Changing a nanobody one residue at a time against a DUF3791 protein

The starting design was a 126-residue nanobody, and its target was a DUF3791 domain-containing protein from Prevotellaceae, possibly just one domain of it. All the structures and outcomes here came from computation, and none was measured in an experiment.

Target sequence: MDKIRYINMCITQFGKAFGMPSDMSFNYLKEHKALDFIDECYAAEHLLSLDDAIHDMLIISRRNGGTI

Starting nanobody: QVQLQESGGGLVQAGGSLRLSCAASERNLDIPAMGWFRQGPGKEREFAAAIRWYGGTTYYADSVKGRFTISRDNDKNTVYLQMNSLKPDDTAVYYCAAKLNPLNYDYRSAEEYDYWGQGTQVTVSS

A model of the two together, with the target as the first chain:
């Protein structure tokens, strides 16, 4: 799976996991540096399960001011 | 602040089994991985096993692979180390550790772990 498709899947599935539409998920993850994280760490993250990637994005978001 | 509480250590005969437990004081949403390290008499601390919390991926030292099984309980913030076919060389203080930083993917290096338990002694007699 290429990087762009992977990141889009992460955005959609993060929103599904936490009850937000994909556009809100994108804005939340972008605002709280989780998109930067998944972009920079793609090589490792895409080899993990989806649950791992979603959880790692949640942790990064919380470290950067995220409220969920 | 994460506090780790180990239990389950003790004295066992070679060939026997023990199950170690490590309970974390906080919800594991902030803990991407947990691990077990051990230090035998006169030896350096070495990696034994680690588990990623949500995906459940496991990592084992070659010396314990096939004999030890790491697992977790999602509801109790607890990881377990099931130790089977124990040998005298498994005698050590076993330390539970929590890795809080998801940006590093080296689960085998003690330097990557942020919080440590007090250790529990496992002694395997001949």
């Amino acid at each position: 799976m290429d990087k762009i498709r992977y990141i889009n899947m992460c955005i959609t599935q993060f929103g599904k996991a936490f009850g937000m539409p994909s556009d809100m998920s994108f804005n939340y993850l972008k605002e709280h540096k989780a998109l930067d994280f998944i972009d920079e760490c793609y090589a490792a993250e895409h080899l993990l399960s989806l649950d791992d990637a979603i959880h790692d994005m949640l942790i990064i978001s919380r470290r950067n001011g995220g409220t969920i | 602040q994460v506090q780790l509480q180990e239990s389950g250590g003790g004295l066992v005969q070679a060939g026997g089994s023990l199950r170690l437990s490590c309970a974390a004081s906080e919800r594991n949403l902030d803990i991407p991985a947990m691990g077990w390290f051990r230090q035998g008499p006169g030896k350096e601390r070495e990696f034994a096993a680690a588990i990623r919390w949500y995906g459940g991926t496991t990592y084992y030292a070659d010396s314990v692979k096939g004999r030890f099984t790491i697992s977790r309980d999602n509801d109790k913030n607890t990881v377990y180390l099931q130790m089977n076919s124990l040998k005298p060389d498994d005698t050590a203080v076993y330390y539970c550790a929590a890795k809080l930083n998801p940006l590093n993917y080296d689960y085998r290096s003690a330097e990557e772990y942020d919080y440590w338990g007090q250790g529990t002694q496992v002694t395997v007699s001949s």

Residues are numbered sequentially along each chain, rather than by an antibody scheme.

The nanobody sat on a mostly helical surface, using all three CDR loops. In CDR1, Leu29 made a backbone hydrogen bond to target His55, Asp30 paired with target Arg62, and Pro32 rested on target Ile59. In CDR2, Arg52 and Gly55 met the target's Asp52, with Tyr54 nearby against its Asp51 and His55. In CDR3, Pro102, Leu103 and Tyr105 covered a stretch including the target's Ile60, Phe37 and Glu45.

Each variant carried one change to the template, meaning the best design so far, and was compared with it.

1. The Y54L variant's predicted binding was weaker than the template's. In CDR2, Tyr54 had lain against target Asp51 and His55, and with leucine there was no reliable pose. Leucine is hydrophobic but lacks a broad, flat ring, which may have been what suited that surface.

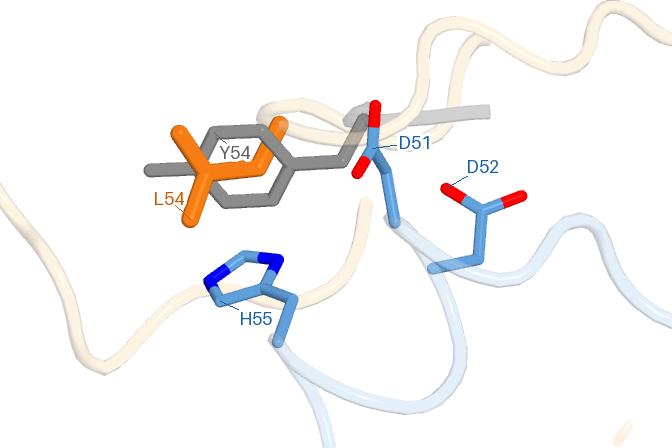
Y54L beside target Asp51, Asp52 and His55, with the old side chain gray, the new one orange and target residues blue, as in all the close-ups. Throughout, dashed lines are the polar contacts of just the one model drawn; only those that persist from model to model count as bonds in the text.

2. If I had to sum up the prediction for R52Y, it would be "far worse". The nanobody's Arg52 had touched target Leu48 and formed salt bridges with target Asp52 and Asp56. Tyrosine has no positive charge to offer those carboxylates, which probably explains why the variant could not be placed with confidence.

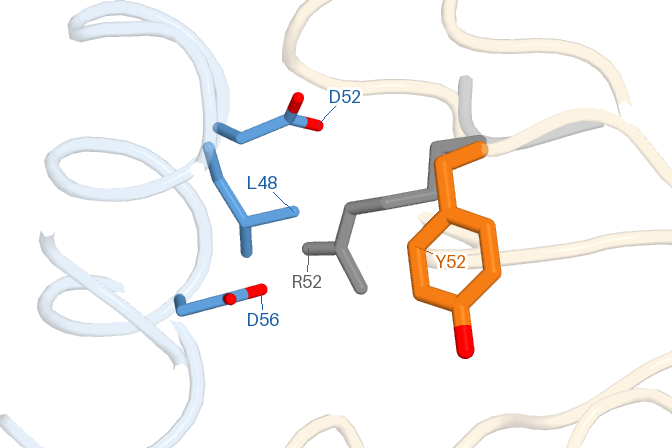
R52Y laid onto the earlier design's pose, with target Leu48, Asp52 and Asp56.

3. Built from the same template, Y105G was predicted to be much the weaker binder. In CDR3, Tyr105 had nestled against target Ala44 and Glu45 and hydrogen-bonded to the glutamate. Glycine removed the whole side chain and may also have loosened the loop, and the pose became uncertain.

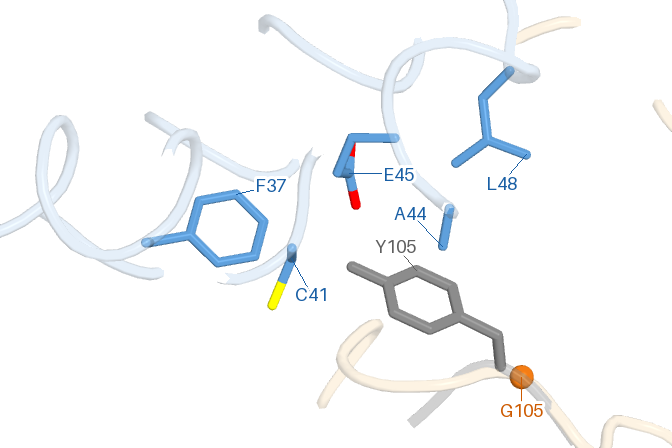
Y105G laid onto the earlier design's pose, with target Phe37, Cys41, Ala44, Glu45 and Leu48.

4. For Y59T, modelled binding fell below the template's. Tyr59 in CDR2 had only grazed target Leu48, yet the threonine variant had no dependable pose. So light a contact does not explain the result.

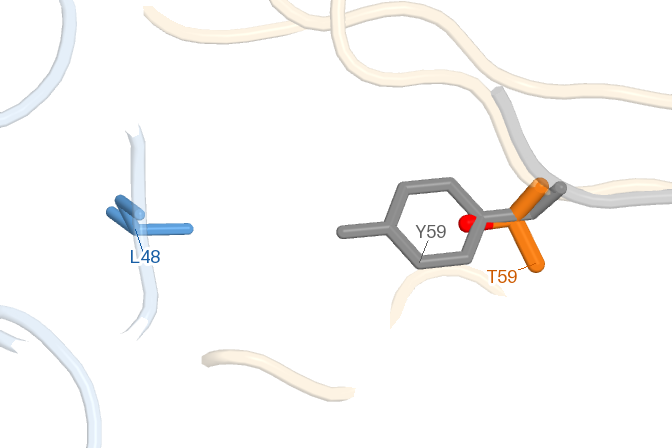
Y59T near target Leu48.

5. In a word, the prediction for L103R was "better". Leu103 in CDR3 had sat against target Phe37 and Ile60. Arginine kept Phe37, traded Ile60 for Cys41 and added a salt bridge to target Glu40, while the neighboring Pro102 also picked up Phe37. Arginine seemed to suit a hydrophobic patch with an acidic rim, since its stem can pack while its tip reaches the charge. This variant became the template.

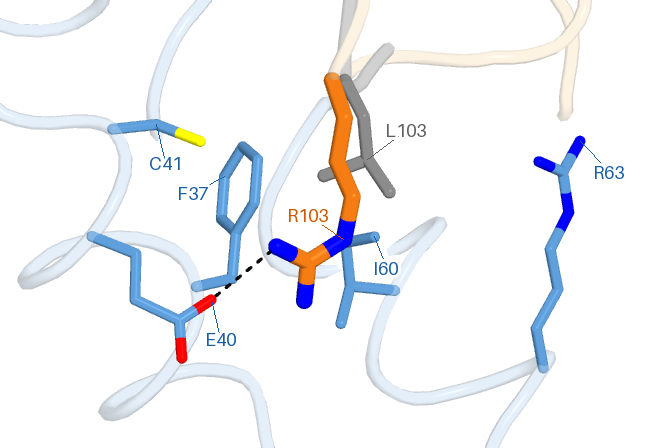
L103R among target Phe37, Glu40, Cys41, Ile60 and Arg63.

6. D30E, made on the new template, was expected to bind far more weakly. In CDR1, Asp30 had formed a salt bridge with target Arg62 and a backbone hydrogen bond with target Arg63. Glutamate kept the charge, but no trustworthy pose emerged. Its extra methylene may have put the carboxylate in the wrong place or disturbed the loop.

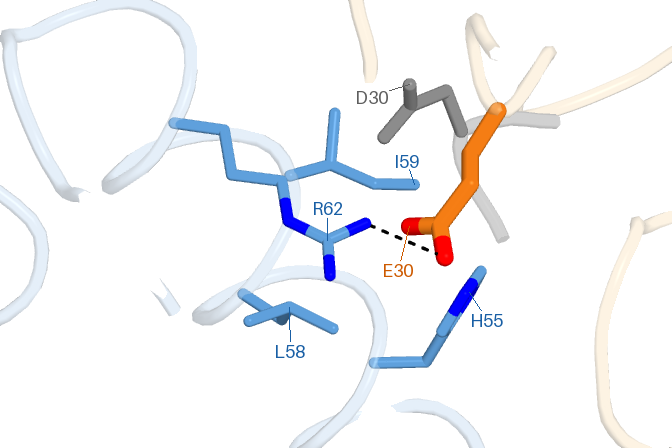
D30E with target His55, Leu58, Ile59 and Arg62.

7. With P32Y, computed binding was much weaker than the template's. Pro32 in CDR1 had made a compact hydrophobic contact with target Ile59, whereas the tyrosine variant's placement was unclear. A large ring may have crowded the spot, and losing proline may have relaxed the loop's shape.

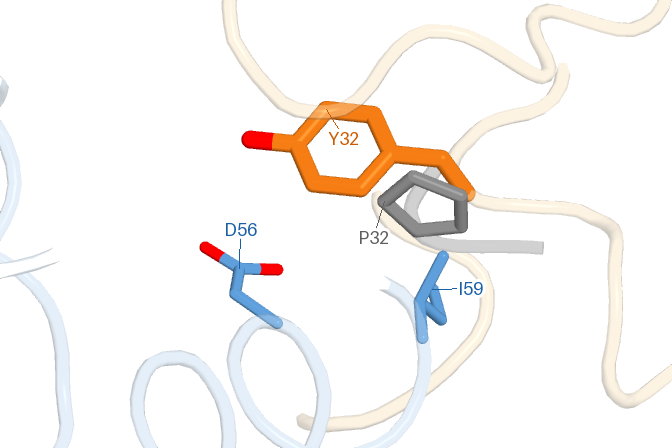
P32Y beside target Asp56 and Ile59.

8. The short verdict on Y54H was a prediction of "far worse". Histidine put a smaller, more polar ring where Tyr54 had met target Asp51 and His55, and the model could not settle on a pose. Being aromatic was apparently not enough.

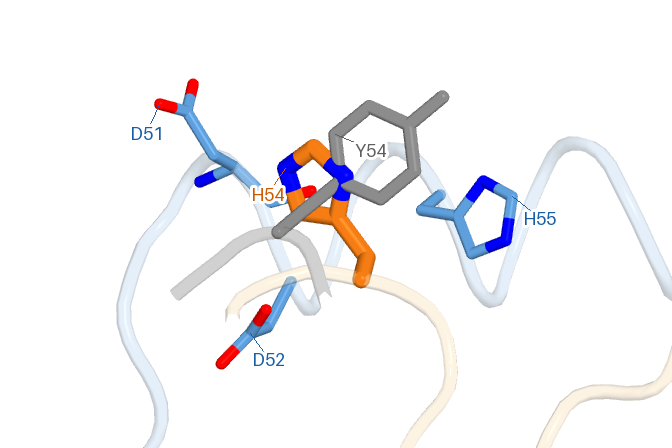
Y54H beside target Asp51, Asp52 and His55.

9. Y54N also came from that template, and was predicted to be by far the weaker binder. Asparagine still touched target His55 but lost Asp51. The nanobody's Trp53 now leaned on His55, while Leu29 lost its backbone hydrogen bond to it. Taken with leucine and histidine, this suggested that the site needed tyrosine's size and shape.

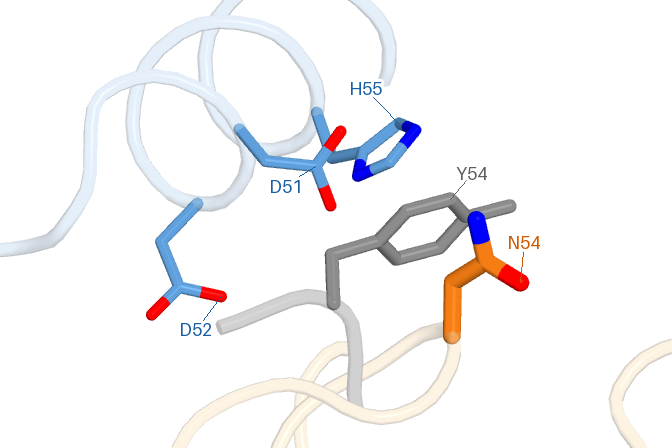
Y54N with target Asp51, Asp52 and His55.

10. The G56S variant's predicted binding was on par with the template's. Gly56 in CDR2 had just brushed target Asp52, and serine made no consistent contact. There seemed little to gain or lose from this small swap, and the template kept its glycine.

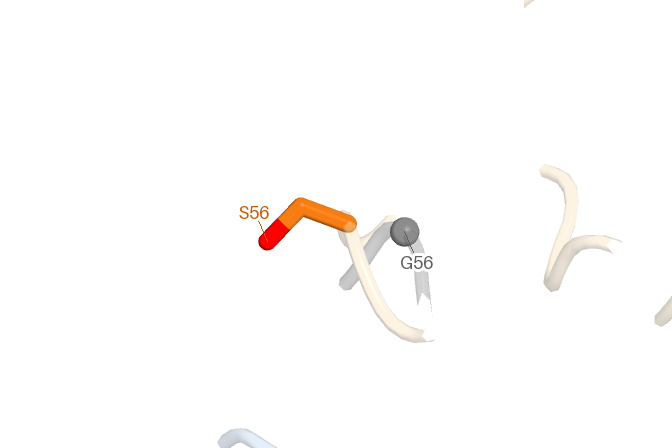
G56S, with no target residue close enough to be drawn.

11. I would sum up the forecast for R103G as "much worse". Glycine took away both Arg103's packing against target Phe37 and Cys41 and its salt bridge to Glu40, leaving the pose in doubt. With leucine falling between the two, the position appeared to reward a substantial side chain, preferably one that also reached the acid.

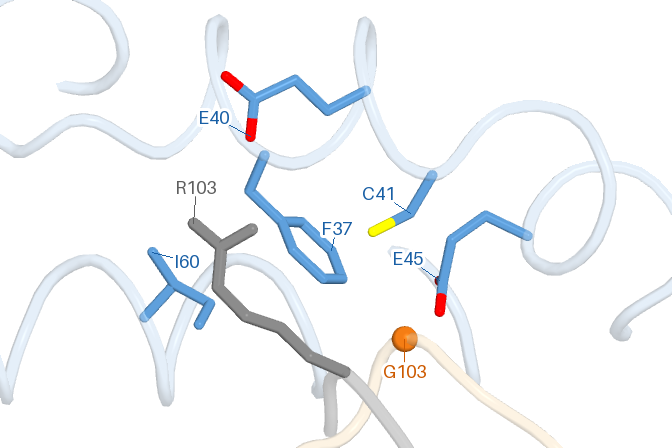
R103G among target Phe37, Glu40, Cys41, Glu45 and Ile60.

12. Next to the template, Y105F was the weaker binder in the model. Phenylalanine stayed against target Ala44 and Glu45, but lost the hydrogen bond to Glu45 and the contact Tyr105 had with Cys41 in this template. Since glycine had cost more on the earlier template, both ring and hydroxyl probably contributed.

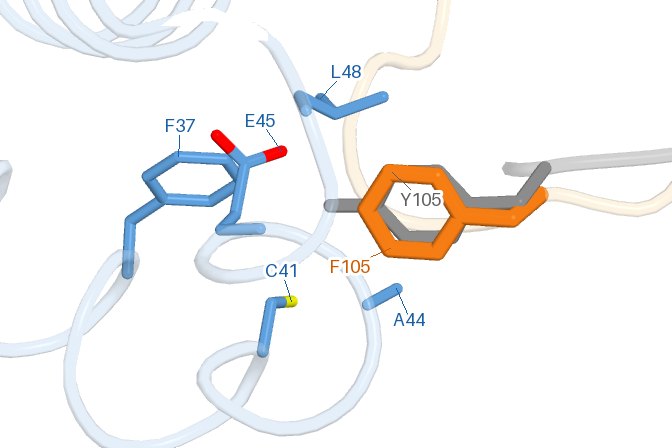
Y105F with target Phe37, Cys41, Ala44, Glu45 and Leu48.

13. Predicted binding for N28T was stronger than the template's. Asparagine and threonine both only skimmed target His55 from CDR1, so the differences lay elsewhere. Leu29 gained packing against target Leu58, but Asp30 lost its backbone bond to target Arg63, Pro102 lost target Phe37, and Arg27 came near the like-charged target Arg62. These mixed shifts did not clearly explain the gain, though branched threonine may have reshaped the loop. The change joined L103R in the template.

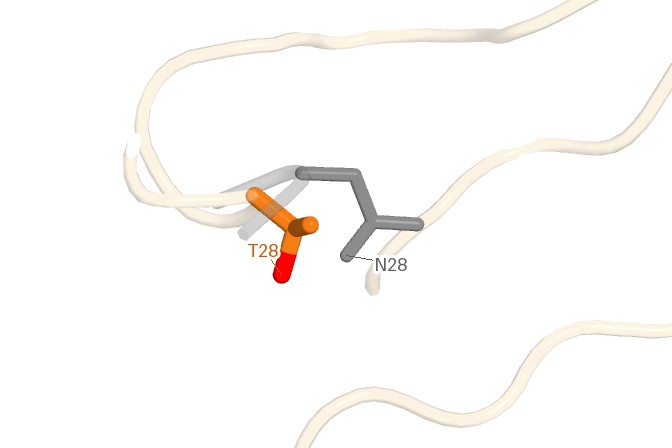
N28T, with no target residue near enough to be shown.

14. Put briefly, the prediction for W53L was "far better". Tryptophan and leucine alike made only glancing contact with target His55 from CDR2. However, the nanobody's Arg52 gained a hydrogen bond to His55 and Asp30 now packed against target Arg62, while Leu29 gave up target Leu58. Removing a bulky ring may have let the neighboring residues seat more snugly. This variant became the template.

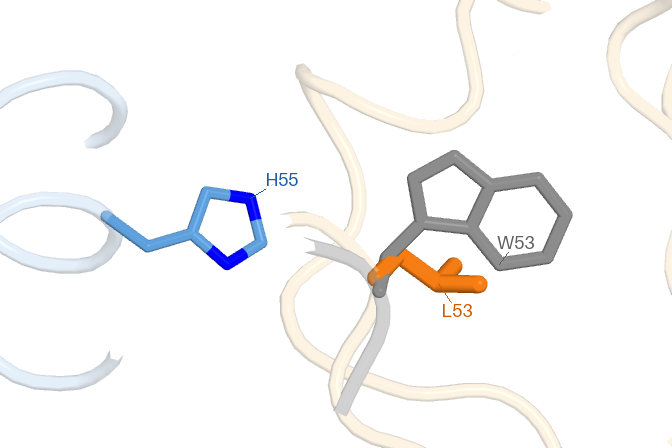
W53L near target His55.

15. Built on that template, L53Y was expected to be a much weaker binder. Leu53 had hardly touched target His55, yet tyrosine left no convincing pose. Direct contacts did not account for this, but both large aromatics had fared far worse than leucine, hinting at limited room.

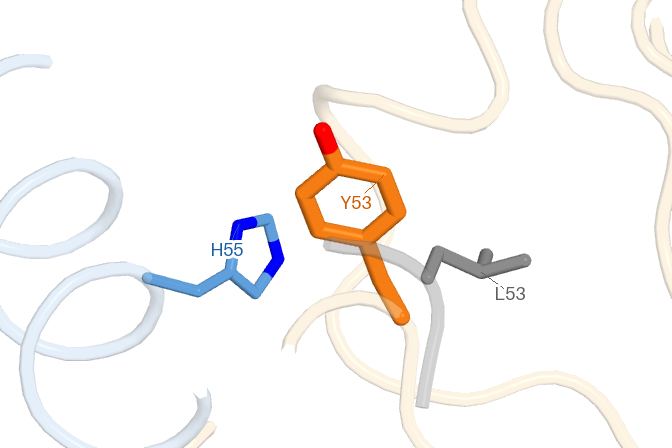
L53Y near target His55.

16. For R52K, modelled binding was far weaker than the template's. The nanobody's Arg52 had bridged target Asp52 and Asp56, packed against Asp52, and hydrogen-bonded to both its backbone and His55. Lysine kept the charge but gave no secure pose. As tyrosine had also fared poorly, the site probably depended on arginine's flat guanidinium group, which can bond in several directions at once.

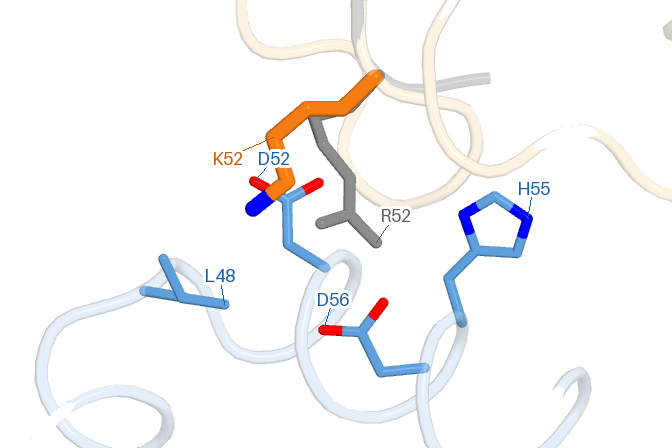
R52K laid onto the earlier design's pose, with target Leu48, Asp52, His55 and Asp56.

The best design overall carried N28T, W53L and L103R. It was predicted to bind far better than the starting nanobody, with a confidently modelled interface.

Final nanobody: QVQLQESGGGLVQAGGSLRLSCAASERTLDIPAMGWFRQGPGKEREFAAAIRLYGGTTYYADSVKGRFTISRDNDKNTVYLQMNSLKPDDTAVYYCAAKLNPRNYDYRSAEEYDYWGQGTQVTVSS

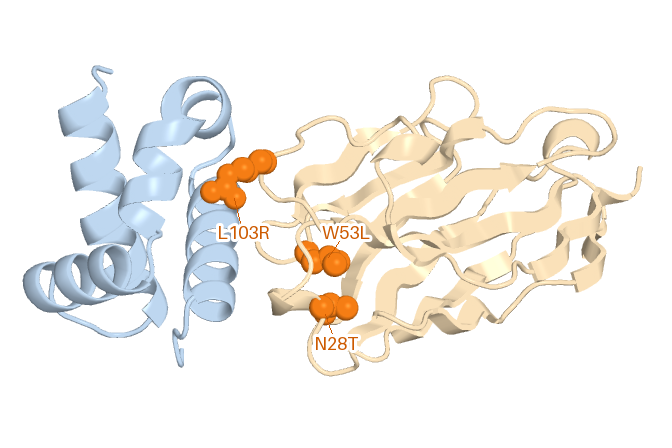
The whole final complex, with the target pale blue, the nanobody pale orange and the side chains that differ from the start as orange spheres.

So what did this target want? In CDR2, the predictions favored arginine at 52 to engage target Asp52, Asp56 and His55, and tyrosine at 54 to cover target Asp51, His55 and, in the final model, Phe18. In CDR3, they favored arginine at 103 to span target Phe37, Cys41 and Glu40, and tyrosine at 105 for both packing and a hydrogen bond to target Glu45. In CDR1, they favored a short acid at 30 facing target Arg62, and proline at 32 against target Ile59.

The final interface also included Pro102 against target Asp56 and Ile60, and hydrogen bonds from Thr57 to target Asp52 and from the backbones of Leu29 and Leu100 to target His55 and Arg63, respectively. None of these nanobody positions was varied.

At the edges, the predictions preferred threonine at 28, leucine at 53 and tyrosine at 59, although each had made little direct contact. They argued against large aromatics at nanobody positions 32, 52 and 53, and against glycine at 103 or 105. They also warned against trusting conservative swaps at the main contacts, because R52K, D30E and Y105F all weakened predicted binding.